The target was a peptidoglycan binding-like domain-containing protein from Oscillatoriophycideae.

Target sequence: MSTSTETSFPNELMPNLFIGMTGSDVEKLQQKLQELGFYSGPIDGLFGQGVEQAVKDYEDSEGLAPDGVAGVFVLQALGLLTIERDPEPEINLSEP

Starting antibody Fv, numbered sequentially along each chain: VH: QVQLQQSGAELVKPGASVKLSCKASGYTFTDYDLNWVRQRPEQGLEWIGWIYAKYGVDQYNEKFKGKATLTTDTSSSTAYMQLSRLTSEDSAVYFCARLDYDGTLDYWGQGTLVTVSA VL: DIVMTQSPATLSVTPGDRVSLSCRASQSVSKYVHWYQQKSHESPRLLIKYASTLQSGIPSRFSGSGSGSDFTLSINSVEPEDVGVYYCQNDDNGRFTFGAGTKLELK

Predicted complex (target, then binder):
């Protein structure tokens, strides 16, 4: 769902990959889903029905509604999208 | 068969807004991404953006952010594009086109002529 | 952003000629290039998908080739009905780019 047309951030809030899309990011998605055991089809950069099903299966495994759209949350969970943060004072937190 | 029926020609003044429509028939509207494309006089095709009604997601060409706003009405299988703050540079034919599952724009509407004139 | 550069801008031909239209991407786009035909006062029509696959219903005199950054649309023997503008188009993960088009006209 588009919530903004403002350009104050990099375009990471725009990446929604779904059926019919092609490109290198779809290739990366296919590779990652295959590594995790959700996708067994070709790494051809086409978001086909097999990729859609793999995304649905991944979403289900994460407790998300299985809509088959690789949106910001799915892409972040897969490590394929990083959102830039504004500079803030660093607070000493331990994180893995 | 698949059809995309677009609204009629618009004649508007600079600074105004216009809302164009694209009514789909012959397929399940929510299952396909719908694209909008601009063609200015004597010029080529420019991608504006797409909207995927099933989950309410969209993407815009940066050039058209703030100019175009894409929405849908799934009960009428209709996509809309609002163009705001019109100038003479926005005079063009505007097409809608469906993205097929194979990644191609396989069906196109007939286009809507928008003329911005003082 | 990816830029698709088409040449020539205009190609004047005689029916029966074999012609080639060039489309070059600013970076590698693999095979994610499609070709569309637009006749005067009409909407675009899909001709070729994935650089080389002919769309159903398109005459076999049309063909496409290329991969990476350099693509060609060929018409084996031009017919008068082929007059129009030809666009290449790339999909880069949902961001679409069209070339400026090549106008095919009869001499």
């Amino acid at each position: 769902m588009s919530t903004s047309t403002e350009t104050s951030f990099p375009n990471e809030l725009m990446p929604n990959l779904f059926i019919g899309m092609t490109g290198s990011d779809v290739e990366k998605l296919q590779q990652k889903l295959q590594e995790l055991g959700f996708y067994s089809g070709p790494i051809d950069g086409l978001f086909g029905q097999g990729v859609e099903q793999a995304v649905k299966d991944y979403e289900d495994s994460e407790g998300l509604a299985p809509d088959g759209v690789a949106g910001v949350f799915v892409l972040q969970a897969l490590g394929l999208l990083t959102i830039e943060r504004d500079p803030e004072p660093e607070i000493n937190l331990s994180e893995p | 068969q698949v059809q995309l029926q677009q609204s009629g020609a618009e004649l508007v003044k600079p600074g105004a807004s216009v809302k164009l429509s694209c009514k789909a028939s012959g397929y399940t509207f929510t299952d396909y991404d719908l694209n909008w494309v601009r063609q200015r006089p004597e010029q080529g095709l420019e991608w504006i953006g797409w909207i995927y009604a099933k989950y309410g997601v969209d993407q815009y060409n940066e050039k058209f952010k703030g100019k175009a706003t894409l929405t849908t009405d799934t009960s009428s299988s209709t996509a809309y594009m609002q163009l705001s703050r019109l100038t003479s540079e926005d005079s063009a034919v505007y097409f809608c086109a469906r993205l097929d599952y194979d990644g191609t724009l396989d069906y196109w509407g007939q286009g809507t002529l928008v003329t911005v004139s003082a | 952003d990816i830029v698709m550069t088409q040449s020539p801008a205009t190609l004047s031909v005689t029916p029966g000629d074999r012609v080639s239209l060039s489309c070059r991407a600013s970076q590698s786009v693999s095979k994610y290039v499609h070709w569309y035909q637009q006749k005067s006062h009409e909407s675009p029509r899909l001709l070729i998908k994935y650089a080389s696959t002919l769309q159903s219903g398109i005459p076999s005199r049309f063909s496409g080739s290329g991969s990476g950054s350099d693509f060609t649309l060929s018409i084996n023997s031009v017919e008068p009905e082929d007059v129009g503008v030809y666009y290449c188009q790339n999909d880069d993960n949902g961001r679409f780019t069209f070339g400026a088009g090549t106008k095919l006209e009869l001499k």

All structures and statements about binding here came from prediction, not measurement.

## Variant 1: heavy 50, 58 and 101

The first variant carried heavy W50E/D58N/Y101H. Trp50 had packed against target Phe18 and Met21, and Tyr101 against Ile19, while Asp58 had no lasting contact. The combination was predicted to weaken binding greatly, and no reliable pose emerged. Putting a carboxylate where an indole had covered two hydrophobic side chains was a plausible cause, though it was not tested alone.

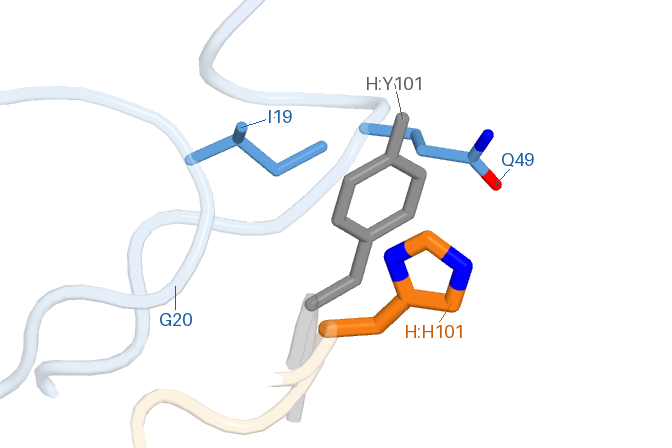
Heavy Y101H, overlaid on the parent's pose near target Ile19, Gly20 and Gln49, with the old side chain gray, the new one orange and the target blue. Only one of the repeated predictions is pictured each time, with dashes for its possible hydrogen bonds; the text counts only contacts that most of the models share.

## Variant 2: light 32 and 91

In light Y32H/D91N, the original Tyr32 had touched target Thr22, Gly23 and Gly45 and hydrogen-bonded to Glu27 and the Asp44 backbone. Asp91 had packed against and hydrogen-bonded to Thr22. This variant scored far above the starting design and became the parent sequence.

His32 kept the Thr22 and Asp44 contacts, while light Tyr50 lost touch with Thr22. Asn91 bonded to the target's Gly20 backbone and, through its own backbone, to Thr22. Unlike a carboxylate, an amide can donate a hydrogen bond to a backbone carbonyl, which may explain part of the gain.

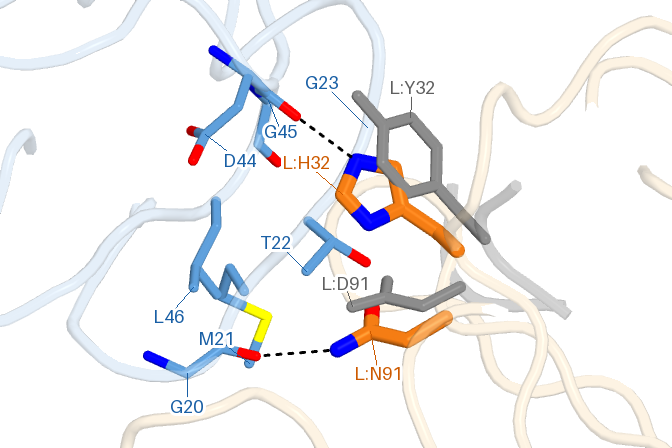
Light Y32H/D91N beside target Gly20 to Gly23 and Asp44 to Leu46.

## Variant 3: heavy 50, light 32 and 94

Heavy W50F was joined by light H32Y/G94L. These replacements shrank the ring on target Phe18 and Met21, undid the histidine contacting Thr22 and Asp44, and enlarged a glycine that grazed Met21 and Thr22. By the model, the variant was much less likely to bind. Without a dependable pose, lost packing at heavy 50 could not be distinguished from crowding in the light chain.

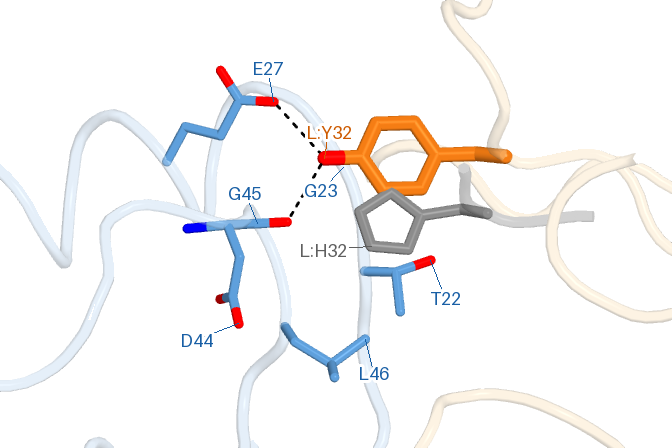
Light H32Y near target Thr22, Gly23, Glu27 and Asp44 to Leu46.

## Variant 4: heavy 99 and light 91

Heavy L99I and light N91D altered two neighbors of target Gly20: Leu99 had packed against it, and Asn91 had bonded to its backbone. The pair was predicted to destabilize the complex severely and left the pose uncertain. Aspartate presumably forfeited the amide's hydrogen bond, and isoleucine, which branches closer to the main chain, may have fitted poorly.

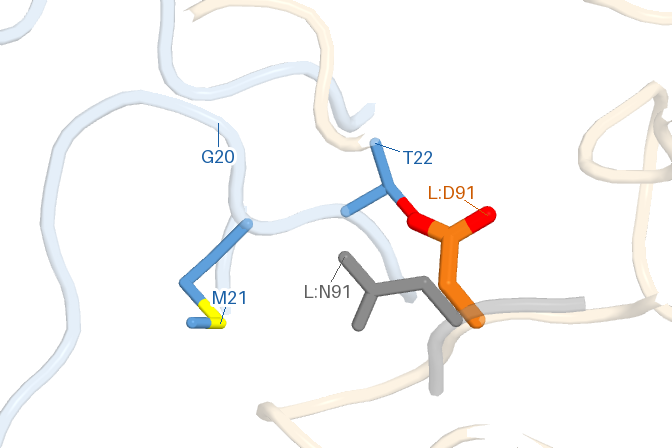
Light N91D, overlaid on the parent's pose beside target Gly20, Met21 and Thr22.

## Variant 5: light 93

Light N93R replaced an asparagine that packed against target Gly23 and Asp25 and hydrogen-bonded to the backbones of Thr22 and Asp25. This single replacement was predicted to diminish binding sharply, and the model found no convincing pose. Although arginine might have paired with Asp25, the site apparently needed a short polar group that could sit against the backbone at the start of a helix.

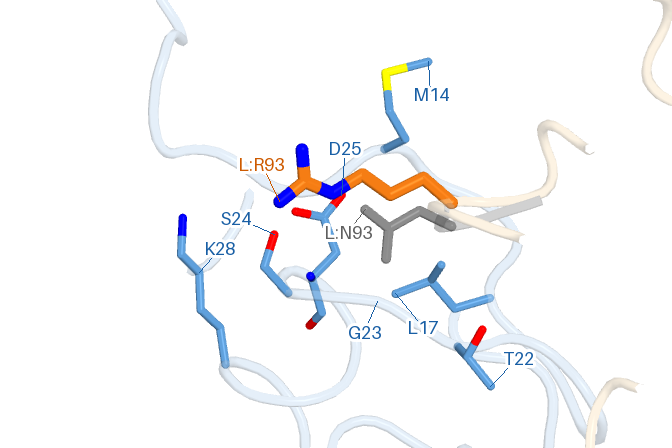
Light N93R, overlaid on the parent's pose near target Thr22 to Asp25 and Lys28.

## Variant 6: heavy 100 and 101

Heavy D100G/Y101F changed an aspartate that only brushed target Gly20 and a tyrosine resting on Ile19 and Gln49. The variant scored about level with the parent sequence and was not kept. Phe101 preserved both contacts, suggesting that the tyrosine hydroxyl contributed little.

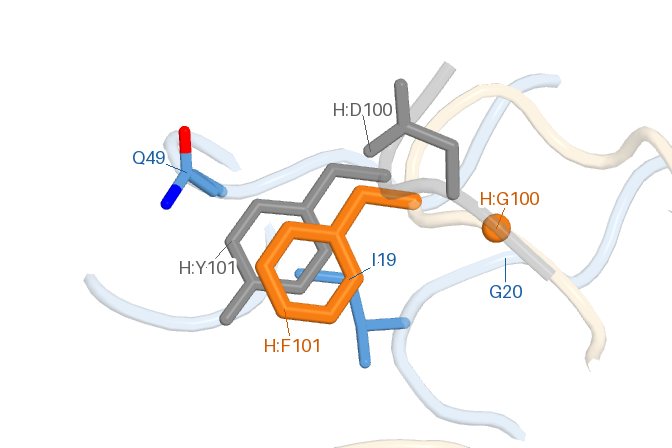
Heavy D100G/Y101F beside target Ile19, Gly20 and Gln49.

## Variant 7: heavy 52, 55 and 99

Before heavy Y52N/Y55W/L99I, Tyr52 had lain against target Phe18, Tyr55 against Asp67 and Val69, and Leu99 against Gly20. Together the replacements were predicted to weaken binding greatly, with no trustworthy pose. Losing a ring beside Phe18 could have been responsible, but so could the bulkier tryptophan or Ile99, which variant 4 shared.

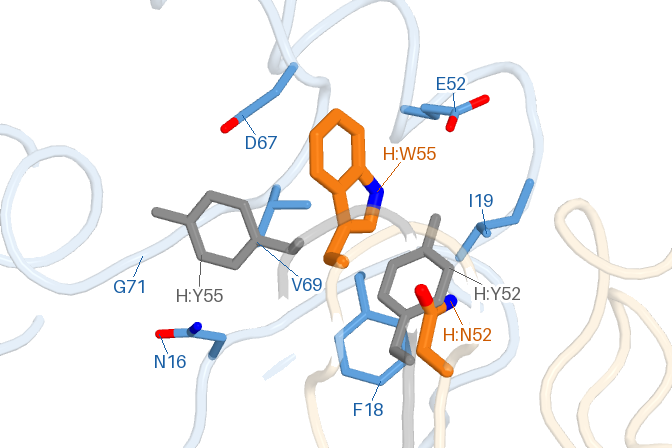
Heavy Y52N/Y55W near target Asn16, Phe18, Ile19, Asp67 and Val69.

## Variant 8: heavy 50, 52 and 103

Heavy W50E/Y52N/G103Y removed both aromatic rings from target Phe18 and added one at a glycine that lightly touched Gly20 and Leu46. The result scored far below the parent sequence and could not be placed with confidence. Polar side chains probably covered Phe18 poorly, and Tyr103 may have lacked room.

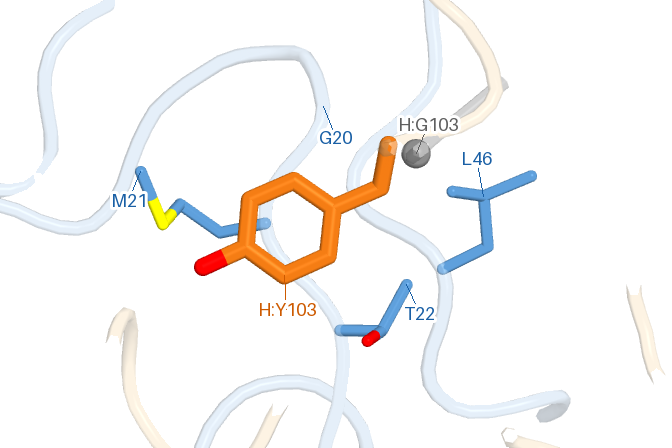
Heavy G103Y, overlaid on the parent's pose near target Gly20 to Thr22 and Leu46.

## Variant 9: heavy 52 and 101

Heavy Y52H/Y101W exchanged the tyrosine on target Phe18 and the one on Ile19 and Gln49 for other rings. The model rated this variant less likely to bind. Both new rings kept their partners, but heavy Tyr55 traded target Asp67 for Phe18, and heavy Val57 lost Asn16. The altered ring sizes may have shifted the fit of heavy CDR2.

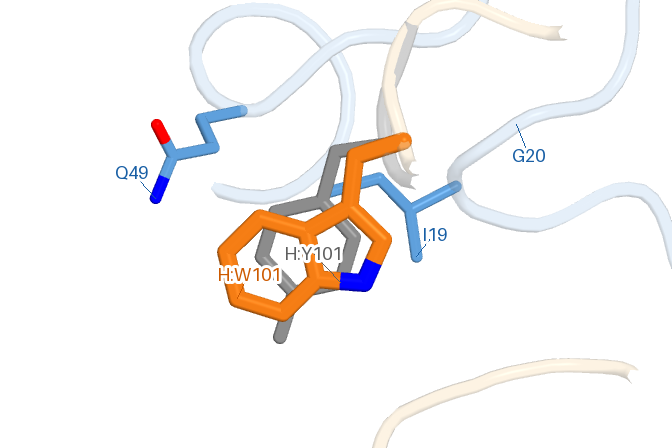
Heavy Y101W beside target Ile19, Gly20 and Gln49.

## Variant 10: heavy 55

Heavy Y55K replaced the ring lying against target Asp67 and Val69. It was predicted to strengthen binding and was carried into the parent sequence. Lys55 retained both contacts and added a salt bridge to Asp67. Its methylene chain evidently supplied the packing, while its charged tip complemented the carboxylate.

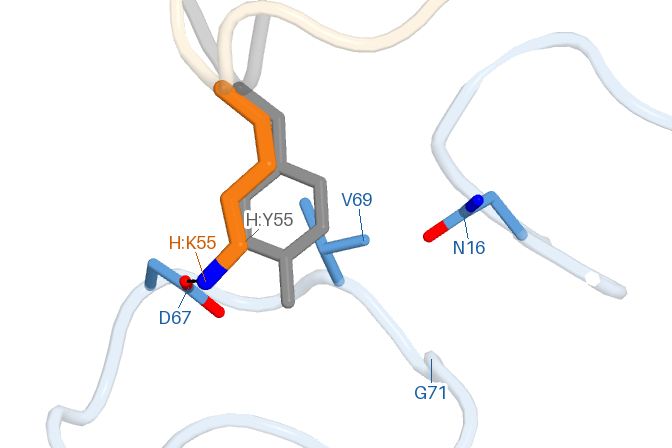
Heavy Y55K near target Asn16, Asp67, Val69 and Gly71.

## Variant 11: heavy 57 and 100

Heavy V57L/D100G lengthened a side chain touching target Asn16 and removed the one skimming Gly20. Predicted binding was essentially unchanged, so the parent sequence stayed. Leu57 still reached only Asn16, and heavy Lys55 lost contact with Val69. The extra carbon seemed to bring no useful packing here.

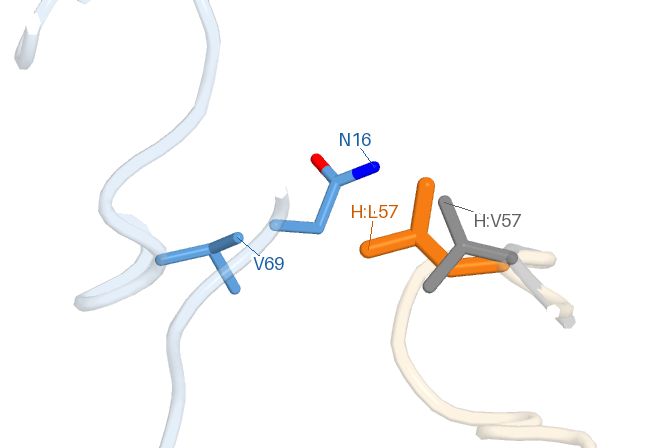
Heavy V57L beside target Asn16 and Val69.

## Variant 12: heavy 58, light 92 and 94

Heavy D58T accompanied light D92N/G94P. Asp58 had no persistent partner, Asp92 grazed target Thr22 and Gly23, and Gly94 grazed Met21 and Thr22. The set was predicted to destabilize the complex greatly and gave no reliable pose. Such faint contacts did not explain the loss, although proline may have distorted the loop holding light Asn91 and Asn93.

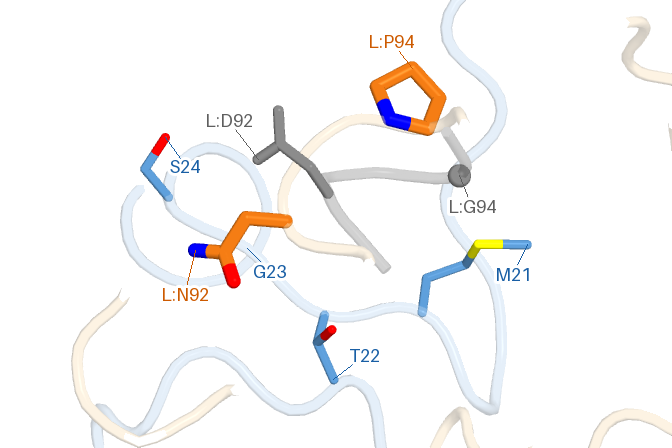
Light D92N/G94P, overlaid on the parent's pose beside target Met21 to Ser24.

## Variant 13: heavy 54 and 101

In heavy K54L/Y101D, the outgoing lysine had marginal contact with target Glu52, and the tyrosine had packed against Ile19 and Gln49. The variant scored below the parent sequence. Leu54 merely brushed Asp67, while Asp101 still touched Ile19 and hydrogen-bonded to Gln49. That bond may not have repaid the loss of a ring, and both replacements made the antibody more negative against an acidic target.

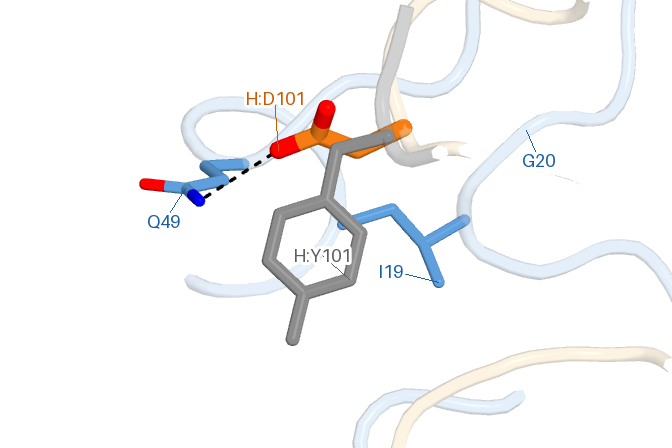
Heavy Y101D beside target Ile19, Gly20 and Gln49.

## Variant 14: heavy 33, 57 and 100

Heavy D33A/V57L/D100G involved an aspartate pressed against target Phe18, the valine on Asn16 and the aspartate at the edge of Gly20. This combination was predicted to boost binding and became the parent sequence. Ala33 still touched Phe18, and Leu57 now reached it too. Since V57L/D100G had been neutral in the same parent, D33A made the difference in this background, probably by removing a charge from beside a hydrophobic ring.

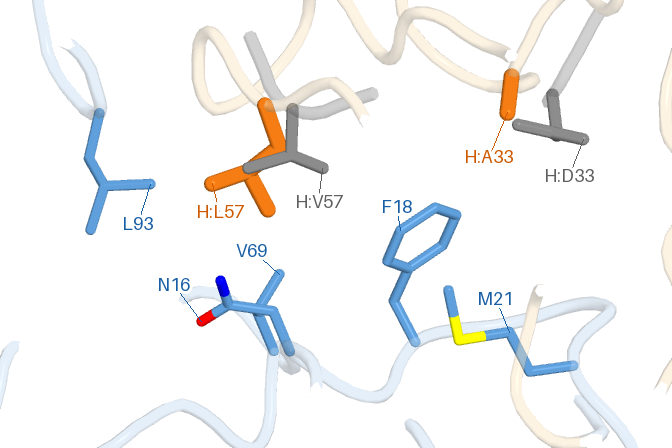
Heavy D33A/V57L near target Asn16, Phe18, Met21 and Val69.

## Variant 15: heavy 51, 54 and 99

Heavy I51V/K54Q/L99N changed an isoleucine with no stable target contact, the lysine near target Glu52 and the leucine on Gly20. The variant was far less likely to bind, by the model. Asn99 hydrogen-bonded to the Gly20 backbone, while Val51 and Gln54 had no steady partners. Light His32 gained target Gly45, and light Asn93 lost Gly23. Leucine's shape may have mattered more than a hydrogen bond, though the other replacements could have contributed.

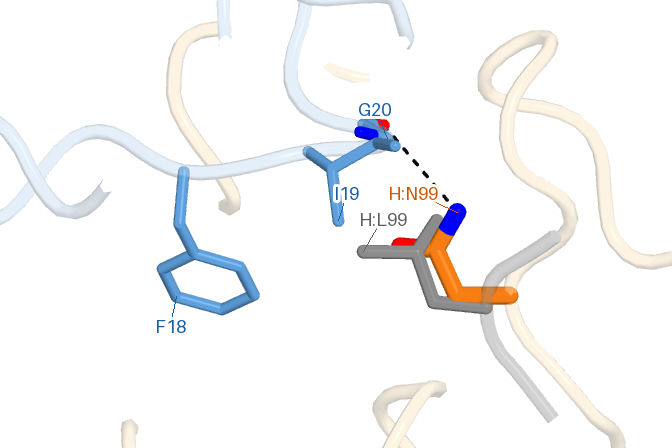
Heavy L99N beside target Phe18, Ile19 and Gly20.

## What the predictions favored

Variant 14 was the best overall. With heavy D33A/Y55K/V57L/D100G and light Y32H/D91N, it scored far above the starting design and had a confidently modelled interface.

Final sequence: VH: QVQLQQSGAELVKPGASVKLSCKASGYTFTDYALNWVRQRPEQGLEWIGWIYAKKGLDQYNEKFKGKATLTTDTSSSTAYMQLSRLTSEDSAVYFCARLGYDGTLDYWGQGTLVTVSA VL: DIVMTQSPATLSVTPGDRVSLSCRASQSVSKHVHWYQQKSHESPRLLIKYASTLQSGIPSRFSGSGSGSDFTLSINSVEPEDVGVYYCQNNDNGRFTFGAGTKLELK

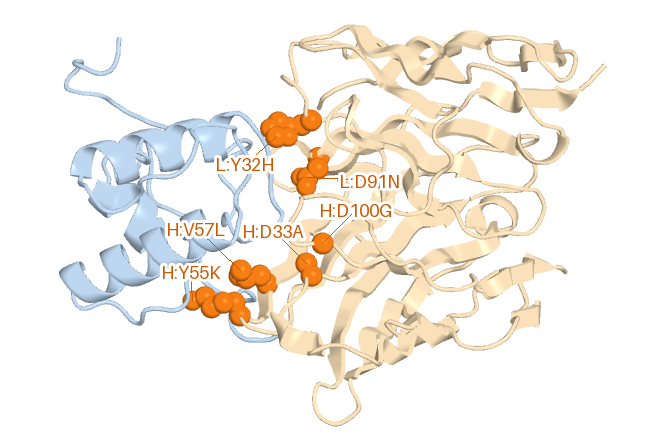
The final complex, with the target pale blue, the antibody pale orange and side chains differing from the start as orange spheres.

The predictions favored an uncharged, largely hydrophobic surround for target Phe18, built from heavy Ala33, Trp50, Tyr52 and Leu57. Heavy 55 did best with lysine facing target Asp67, heavy 99 with leucine on Gly20, and heavy 101 with tyrosine or phenylalanine on Ile19. In the light chain, they favored compact hydrogen-bonding residues: Asn91 and Asn93 along target Gly20 to Asp25, and His32 at the Asp44 backbone.

The clearest things to avoid were arginine at light 93 and aspartate at heavy 33. On weaker evidence, from combined replacements only, the predictions also disfavored aspartate at light 91, changes to heavy Trp50, Tyr52 or Leu99, and larger residues at light Gly94 or heavy Gly103.